A surface rich in exposed tyrosine, isoleucine and leucine posed the chemical problem here: a binder had to cover greasy side chains while leaving hydroxyls and backbone groups with hydrogen-bond partners. The site lay on the helices and adjoining loops of a DUF433 domain-containing protein from Cyanophyceae, and the binder was an antibody Fv. All structures and binding outcomes were computed predictions, not measurements.

Target sequence: MQIQDYFNFLAPDDIRIKGSRIGIESVLYEYIYRAKTPEEIAEQFETITLEDVYATILYYIFNPLGFNQR

Starting design: VH: EVQLEESGGGLVTPGGSLRLSCAASGYTFSSYPMSWVRQTPEKRLEWVAFINSDSGDISYPDTVKGRFTISRDDAKNTLYLQMSSLQSEDTAMYYCTRFDILDRLYWGRGTTLTVSS VL: QAVVTQESALTTSPGETVTLTCRSSTGAITLNQAPNWVQEKPDHLFTGLIGAFGKRNAGVPVRFSGSLIGGKAALTITGAQTEDEAIYFCALRYKLQLVFGGGTKLTVL

The predicted pose of the binder on its target:
Amino acid sequence: MQIQDYFNFLAPDDIRIKGSRIGIESVLYEYIYRAKTPEEIAEQFETITLEDVYATILYYIFNPLGFNQR
Amino acid sequence: EVQLEESGGGLVTPGGSLRLSCAASGYTFSSYPMSWVRQTPEKRLEWVAFINSDSGDISYPDTVKGRFTISRDDAKNTLYLQMSSLQSEDTAMYYCTRFDILDRLYWGRGTTLTVSS
Amino acid sequence: QAVVTQESALTTSPGETVTLTCRSSTGAITLNQAPNWVQEKPDHLFTGLIGAFGKRNAGVPVRFSGSLIGGKAALTITGAQTEDEAIYFCALRYKLQLVFGGGTKLTVL
């Protein structure tokens, strides 16, 4: 399983978690601007899992080819 | 290209009030958090206000809390900073800043506020 | 109240690699602080360089890179150029708040 398999790439600026309508920007906002743990974020969003939250964070750490293709 | 243009700076006496404006273009204004940051005469950068995309999160440092109010008008693509009870320590160049989803900063050109008798 | 500390001044030469650091009084910097790097050139020209996860702003030369090293945030300029002479600020995010360091004056001789 590759980390991209966690997401639906609907548009260059619209990346959502599979099985949910939650965009990755919502997860990143909670992580960065509210300093929530991945566990707290997963509890907040009913349709995503802890695994989905970690995948979102790790995608930006390890994958320079995210939704801003270069 | 993201463009941020501040206006409304000037000379104010202590205790006075002033509103700064920031016209934004080149991106979907309503989608991103914004802040005001100032540079003092001593060349220190100080964040002075934060507002998120839906105005649900607003934050100030203690130094300006109760005196400064950040707001946004998404229909006009404009960010505001209402300042009151101004003191000499508020003298600075004020910058409008925008964040993207990776918290990368985009800066305006700045507008100068001088608080002096 | 968090205090963010940077070197006050550094000198390098064209072609050399130089690393600027940023330290938090609250302890080791983690990804939650979303370390930010900003360049100031004369006359009060501010340019964002690096955002969260070490990601460069668009148009920023690849010689600029951001990282976390030993509990500090670091900005590395690989192959410094004379036009890199500037003041560099780091900023750390503490939830909705942003705290700037005092800035590092980089001289390129």

Binder residues carry the label HC (heavy chain) or LC (light chain), and unlabelled residues are the target's. Numbering runs sequentially along each chain rather than following an antibody scheme.

In the starting model, HC P33, HC F50, HC D103, LC R93 and LC L96 surrounded target Y33. LC F53 lay across L28, Y31, I57, Y60 and I61, while HC D57 formed a salt bridge with R34. Each mutant was built from the running best, initially this design, and compared with it.

The first mutant combined LC G54→N with LC R93→V. The glycine, in CDR-L2, had no consistent target contact; the arginine, in CDR-L3, rested against I32 and Y33. The pair's predicted effect: probable impairment, and a large one. The mutant could not be placed reliably on the target and was dropped. Lost packing or a strained loop could have been responsible, but this comparison could not separate the two changes.

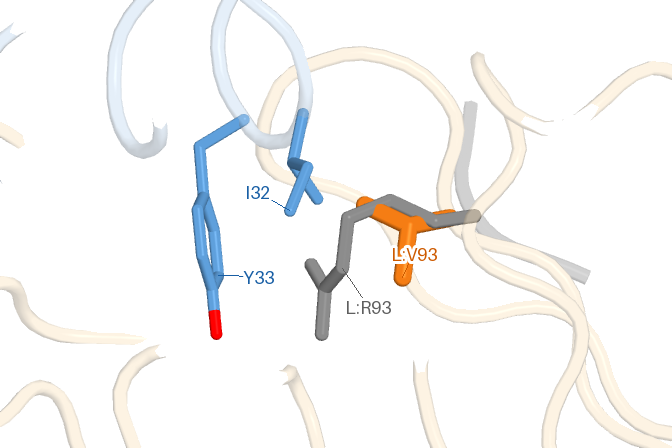
LC R93→V overlaid on the earlier pose beside target I32 and Y33, with the old side chain gray, the new one orange and target residues blue. Throughout, dashed lines are the polar contacts of just the one model drawn; only those that persist from model to model count as bonds in the text.

LC L31→I altered a CDR-L1 leucine that leaned on Y31. Taken on its own, the change appeared to disfavor predicted binding strongly, and it was not kept. No dependable bound structure emerged. Isoleucine has leucine's size but branches closer to the backbone, so shape may have mattered more than greasiness.

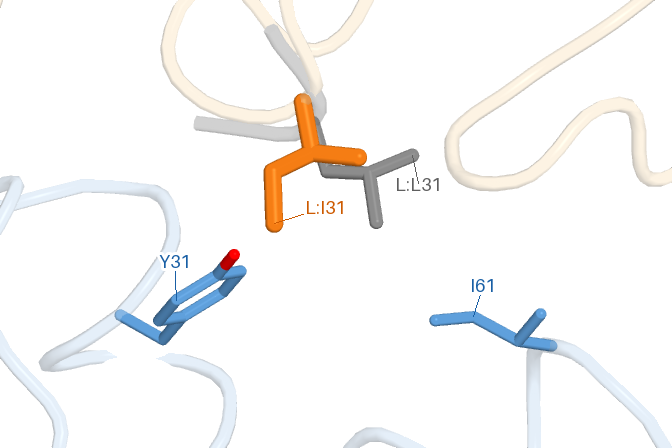
LC L31→I overlaid on the earlier pose, with target Y31 and I61.

LC R93→V was then made alone, replacing the arginine beside I32 and Y33. If I had to sum up its prediction in a word, it would be worse, and by a wide margin. The binding position was uncertain and the arginine stayed. Valine was thus damaging without the glycine change, perhaps because it was too short to reach the surface that arginine covered.

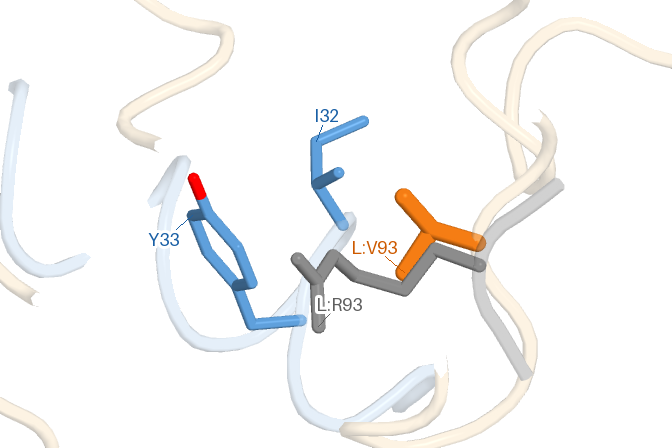
LC R93→V beside target I32 and Y33.

HC F99→R put a charge in CDR-H3 where phenylalanine had only grazed Y33. With this change, the modelled binder appeared to hold the target less tightly, so phenylalanine was retained. The new contacts could not be trusted. A long, charged side chain may have been hard to accommodate beside the residues enclosing Y33.

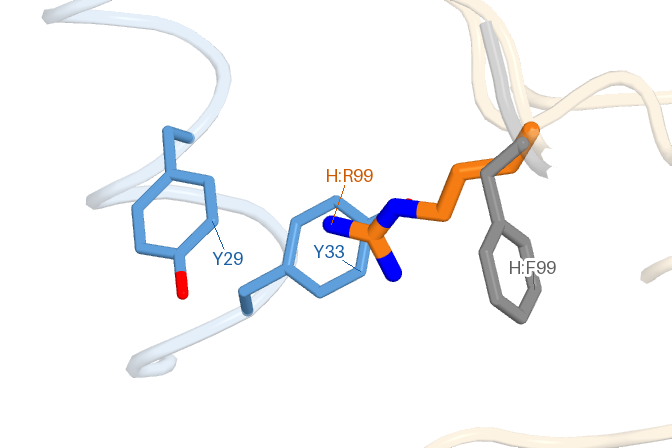
HC F99→R overlaid on the earlier pose, with target Y29 and Y33.

LC N57→E introduced an acid at a CDR-L2 position with no lasting target contact. On this prediction, the change would have made binding much weaker, and it was discarded. No reliable complex resulted, and direct contacts did not explain the loss.

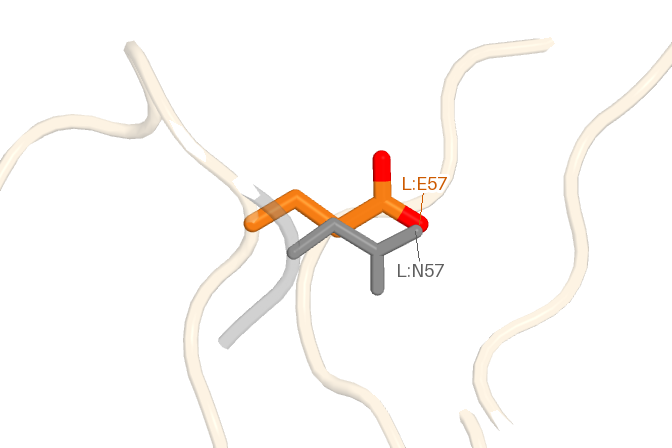
LC N57→E overlaid on the earlier pose, with no target residue near enough to draw.

Next door, LC R56→V replaced an arginine that also lacked a steady target partner. The computed binding call was a large loss, and the arginine remained. The mutant had no convincing placement. An effect on loop shape or overall charge was possible, though the contacts offered no evidence for either.

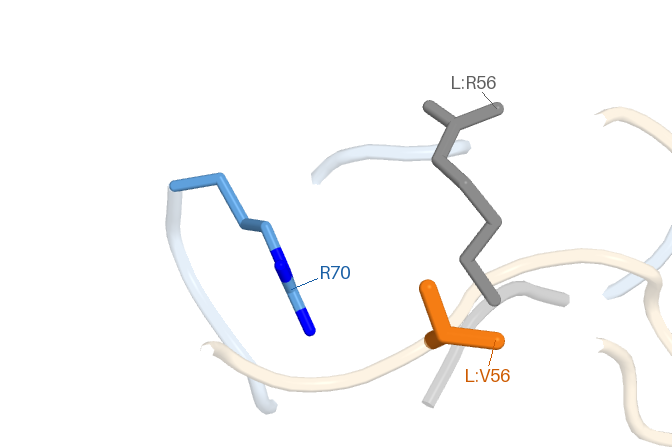
LC R56→V overlaid on the earlier pose, with target R70.

Another mutant paired HC F99→T with LC R93→V, replacing both the ring that brushed Y33 and the arginine against I32 and Y33. The modelled effect on binding: probable impairment. Its pose was unresolved, and neither change was kept. The loss was milder than with the valine alone, but threonine was never tested separately, so its value in the starting design remained unknown.

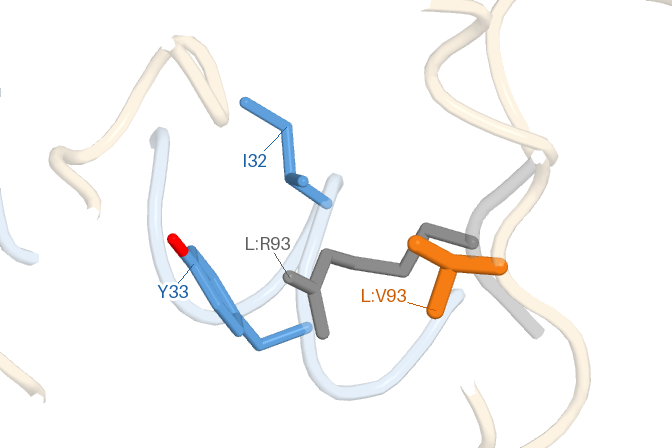
LC R93→V overlaid on the earlier pose, with target I32 and Y33.

HC F50→R exchanged a CDR-H2 ring that sat against Y33. By itself, the change appeared to weigh heavily against predicted binding, leaving the starting design as the running best. No trustworthy arrangement was found. Arginine probably made a poor substitute for a flat, nonpolar wall beside the tyrosine.

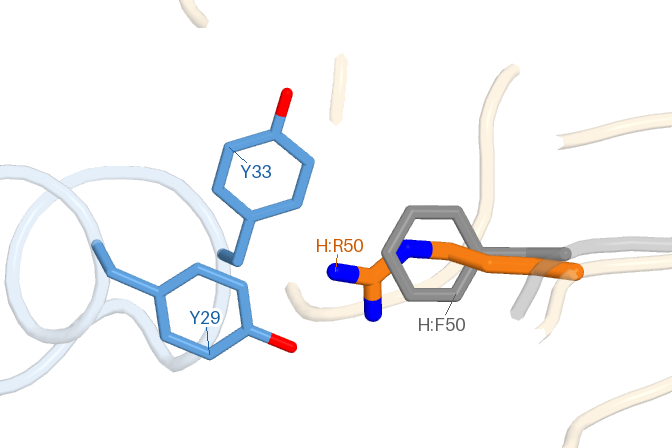
HC F50→R overlaid on the earlier pose, with target Y29 and Y33.

HC P33→H replaced a CDR-H1 proline that touched target Y33. In a word, the prediction was better, and greatly so; this mutant became the running best. Histidine contacted both Y29 and Y33, and HC L102 gained packing against G66. The aromatic ring plausibly helped by spanning the neighboring tyrosines, although releasing proline's backbone constraint could also have contributed.

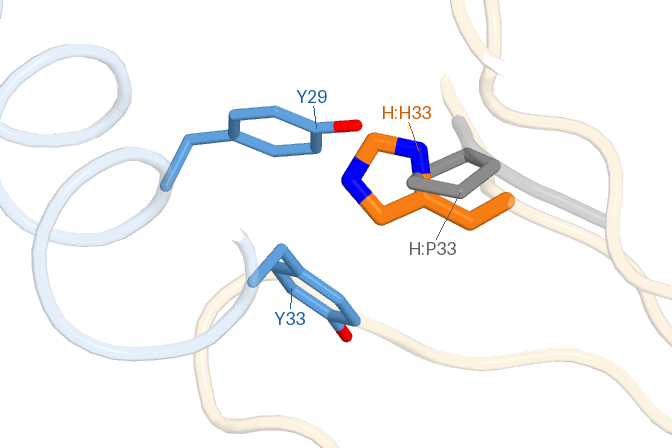
HC P33→H beside target Y29 and Y33.

HC H33→L then put an aliphatic side chain where histidine met Y29 and Y33. With leucine, the binder was predicted to hold the target less tightly, and histidine was carried forward. Leucine still touched both tyrosines, but HC I101 lost F67 and HC D103 lost I32. LC K55 gained packing on Y60 while losing a hydrogen bond to the I61 backbone. Reaching both tyrosines was apparently only part of the benefit; histidine's flatness or polarity may have seated the whole interface better.

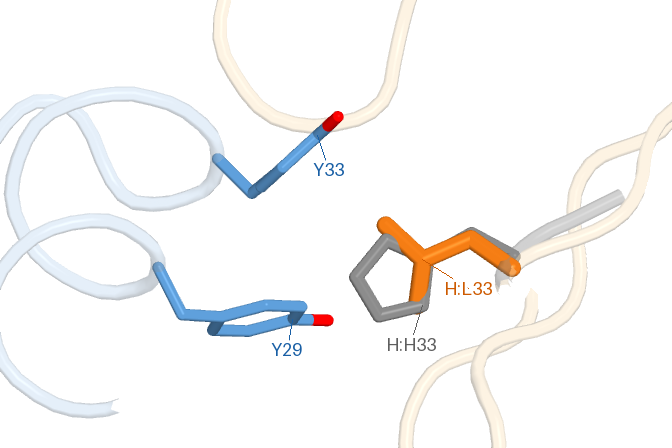
HC H33→L beside target Y29 and Y33.

HC S31→K came together with LC L31→I. The CDR-H1 serine had no regular partner, while the leucine now rested on I61. On this prediction, the pair would have made binding far weaker, and both were set aside. Lysine only skimmed D13 and D14, and isoleucine lay against Y31. Packing was lost between HC I101 and F67, LC N32 and Y31, and LC F53 and L28. Isoleucine's earlier result made it a suspect, without clearing the lysine.

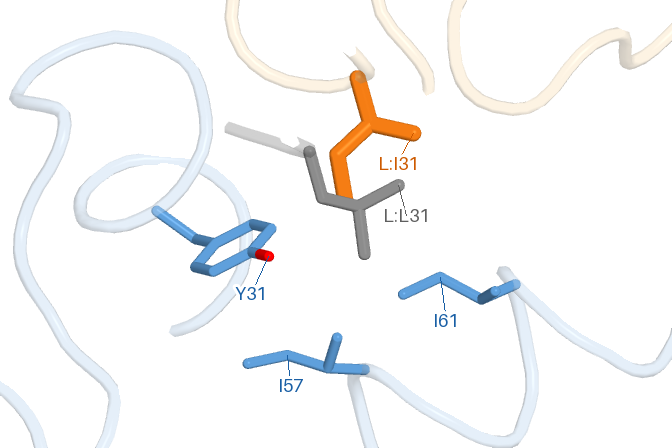
LC L31→I with target Y31, I57 and I61.

HC F99→H and LC A52→G changed two residues at the fringe of contact: the phenylalanine just reached Y33, and the CDR-L2 alanine just reached I32. The predicted binding call for the pair was a gain, and both entered the running best. Histidine still only grazed Y33, and glycine had no steady contact. A backbone hydrogen bond appeared between HC D100 and Y33, while HC L102 lost G66 and HC D103 lost I32. The smaller residues may have let the loops settle differently, but neither could be credited alone.

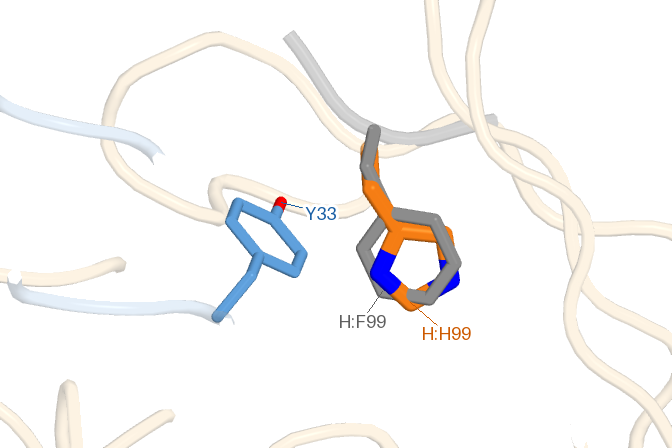
HC F99→H beside target Y33.

HC T28→N was combined with LC N32→T. In the running best, HC T28 shared a backbone-to-backbone hydrogen bond with R70, and LC N32 both lay against Y31 and hydrogen-bonded to its backbone. The expected effect on binding: probable impairment, so neither was adopted. The new HC asparagine had no stable contact, and the new LC threonine kept the packing without the bond. Either missing hydrogen bond might have accounted for the loss.

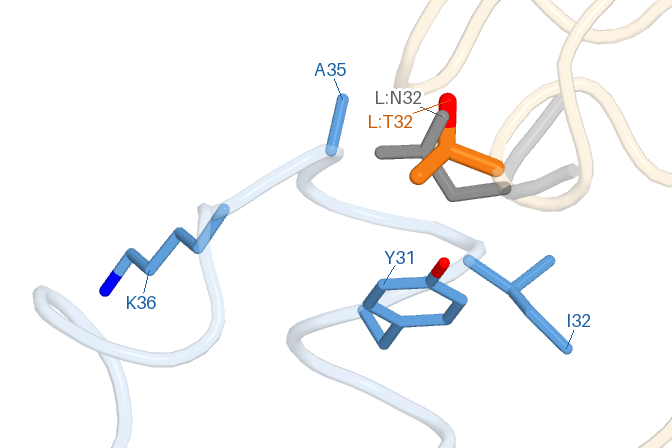
LC N32→T with target Y31, I32, A35 and K36.

HC Y32→R replaced a CDR-H1 tyrosine that rested on R70 and hydrogen-bonded to its backbone. Taken on its own, the change appeared roughly neutral for predicted binding, and the running best stood. Arginine merely brushed N68, and the bond between HC D100 and Y33 disappeared. The contacts did not explain why this cost so little, though a grip on a possibly mobile chain end may have been worth little.

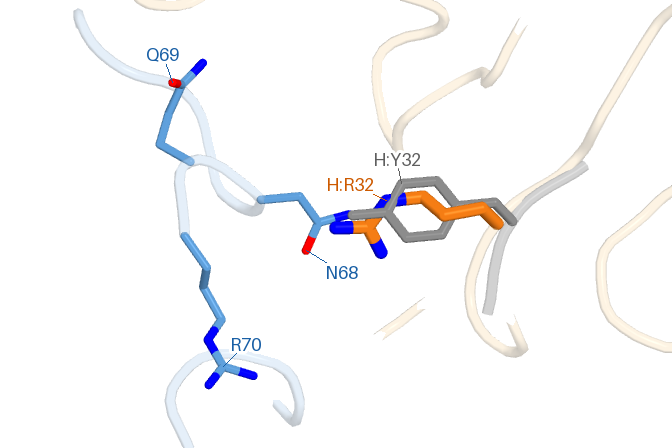
HC Y32→R with target N68, Q69 and R70.

HC I101→T was paired with LC N32→M. The CDR-H3 isoleucine nestled among I24, E25, L28 and F67, and the asparagine held Y31 through packing and a hydrogen bond to its backbone. With these changes, the modelled binder appeared to bind much less tightly, and the mutant was dropped. Threonine kept its neighbors except I24; methionine touched Y31 and A35 but made no hydrogen bond; and LC L31 lost Y31. A hydroxyl in a largely greasy patch and the missing bond were both plausible causes.

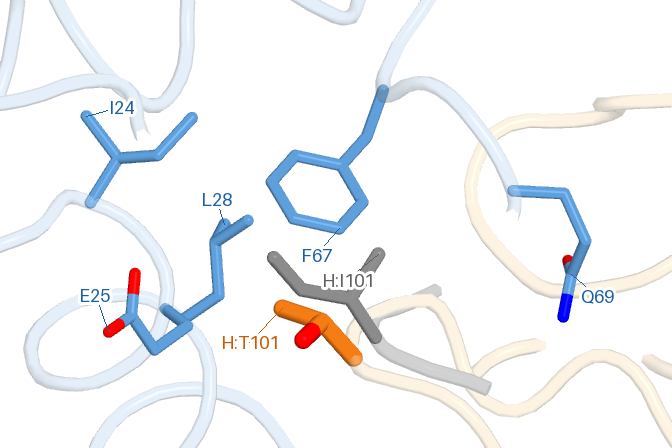
HC I101→T with target I24, E25, L28, F67 and Q69.

The overall best design carried HC P33→H, HC F99→H and LC A52→G. Its predicted binding was far better than that of the start, and its interface was modelled with confidence.

Final design: VH: EVQLEESGGGLVTPGGSLRLSCAASGYTFSSYHMSWVRQTPEKRLEWVAFINSDSGDISYPDTVKGRFTISRDDAKNTLYLQMSSLQSEDTAMYYCTRHDILDRLYWGRGTTLTVSS VL: QAVVTQESALTTSPGETVTLTCRSSTGAITLNQAPNWVQEKPDHLFTGLIGGFGKRNAGVPVRFSGSLIGGKAALTITGAQTEDEAIYFCALRYKLQLVFGGGTKLTVL

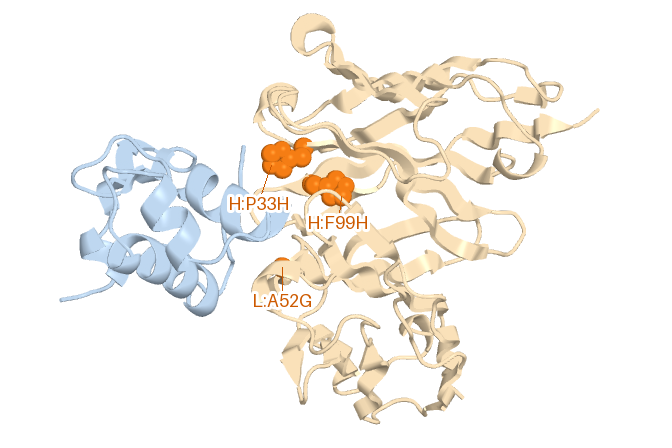
The whole final complex, with the target pale blue, the binder pale orange and side chains that differ from the start as orange spheres.

The predictions favored a binder that enclosed target Y33 and engaged Y29. Histidine at HC 33 spanned both and outperformed proline and leucine, supported by an aromatic ring at HC 50 and a long arginine at LC 93. Histidine at HC 99 and glycine at LC 52 were favored as a pair. Around Y31, leucine was preferred to isoleucine at LC 31. A hydrogen-bonding asparagine at LC 32 and a nonpolar isoleucine at HC 101 also looked worth keeping, though that evidence came only from double mutants. LC F53 covered the hydrophobic helical surface, while HC N52, HC D57, HC D103 and LC K55 supplied polar contacts; none of these was varied.

The predictions argued against arginine at HC 50 or HC 99, against valine at LC 93, and against treating LC R56 and LC N57 as free positions merely because they lacked steady contacts. What they favored was close, well-shaped packing around the target's tyrosines, with the nearby hydrogen bonds preserved.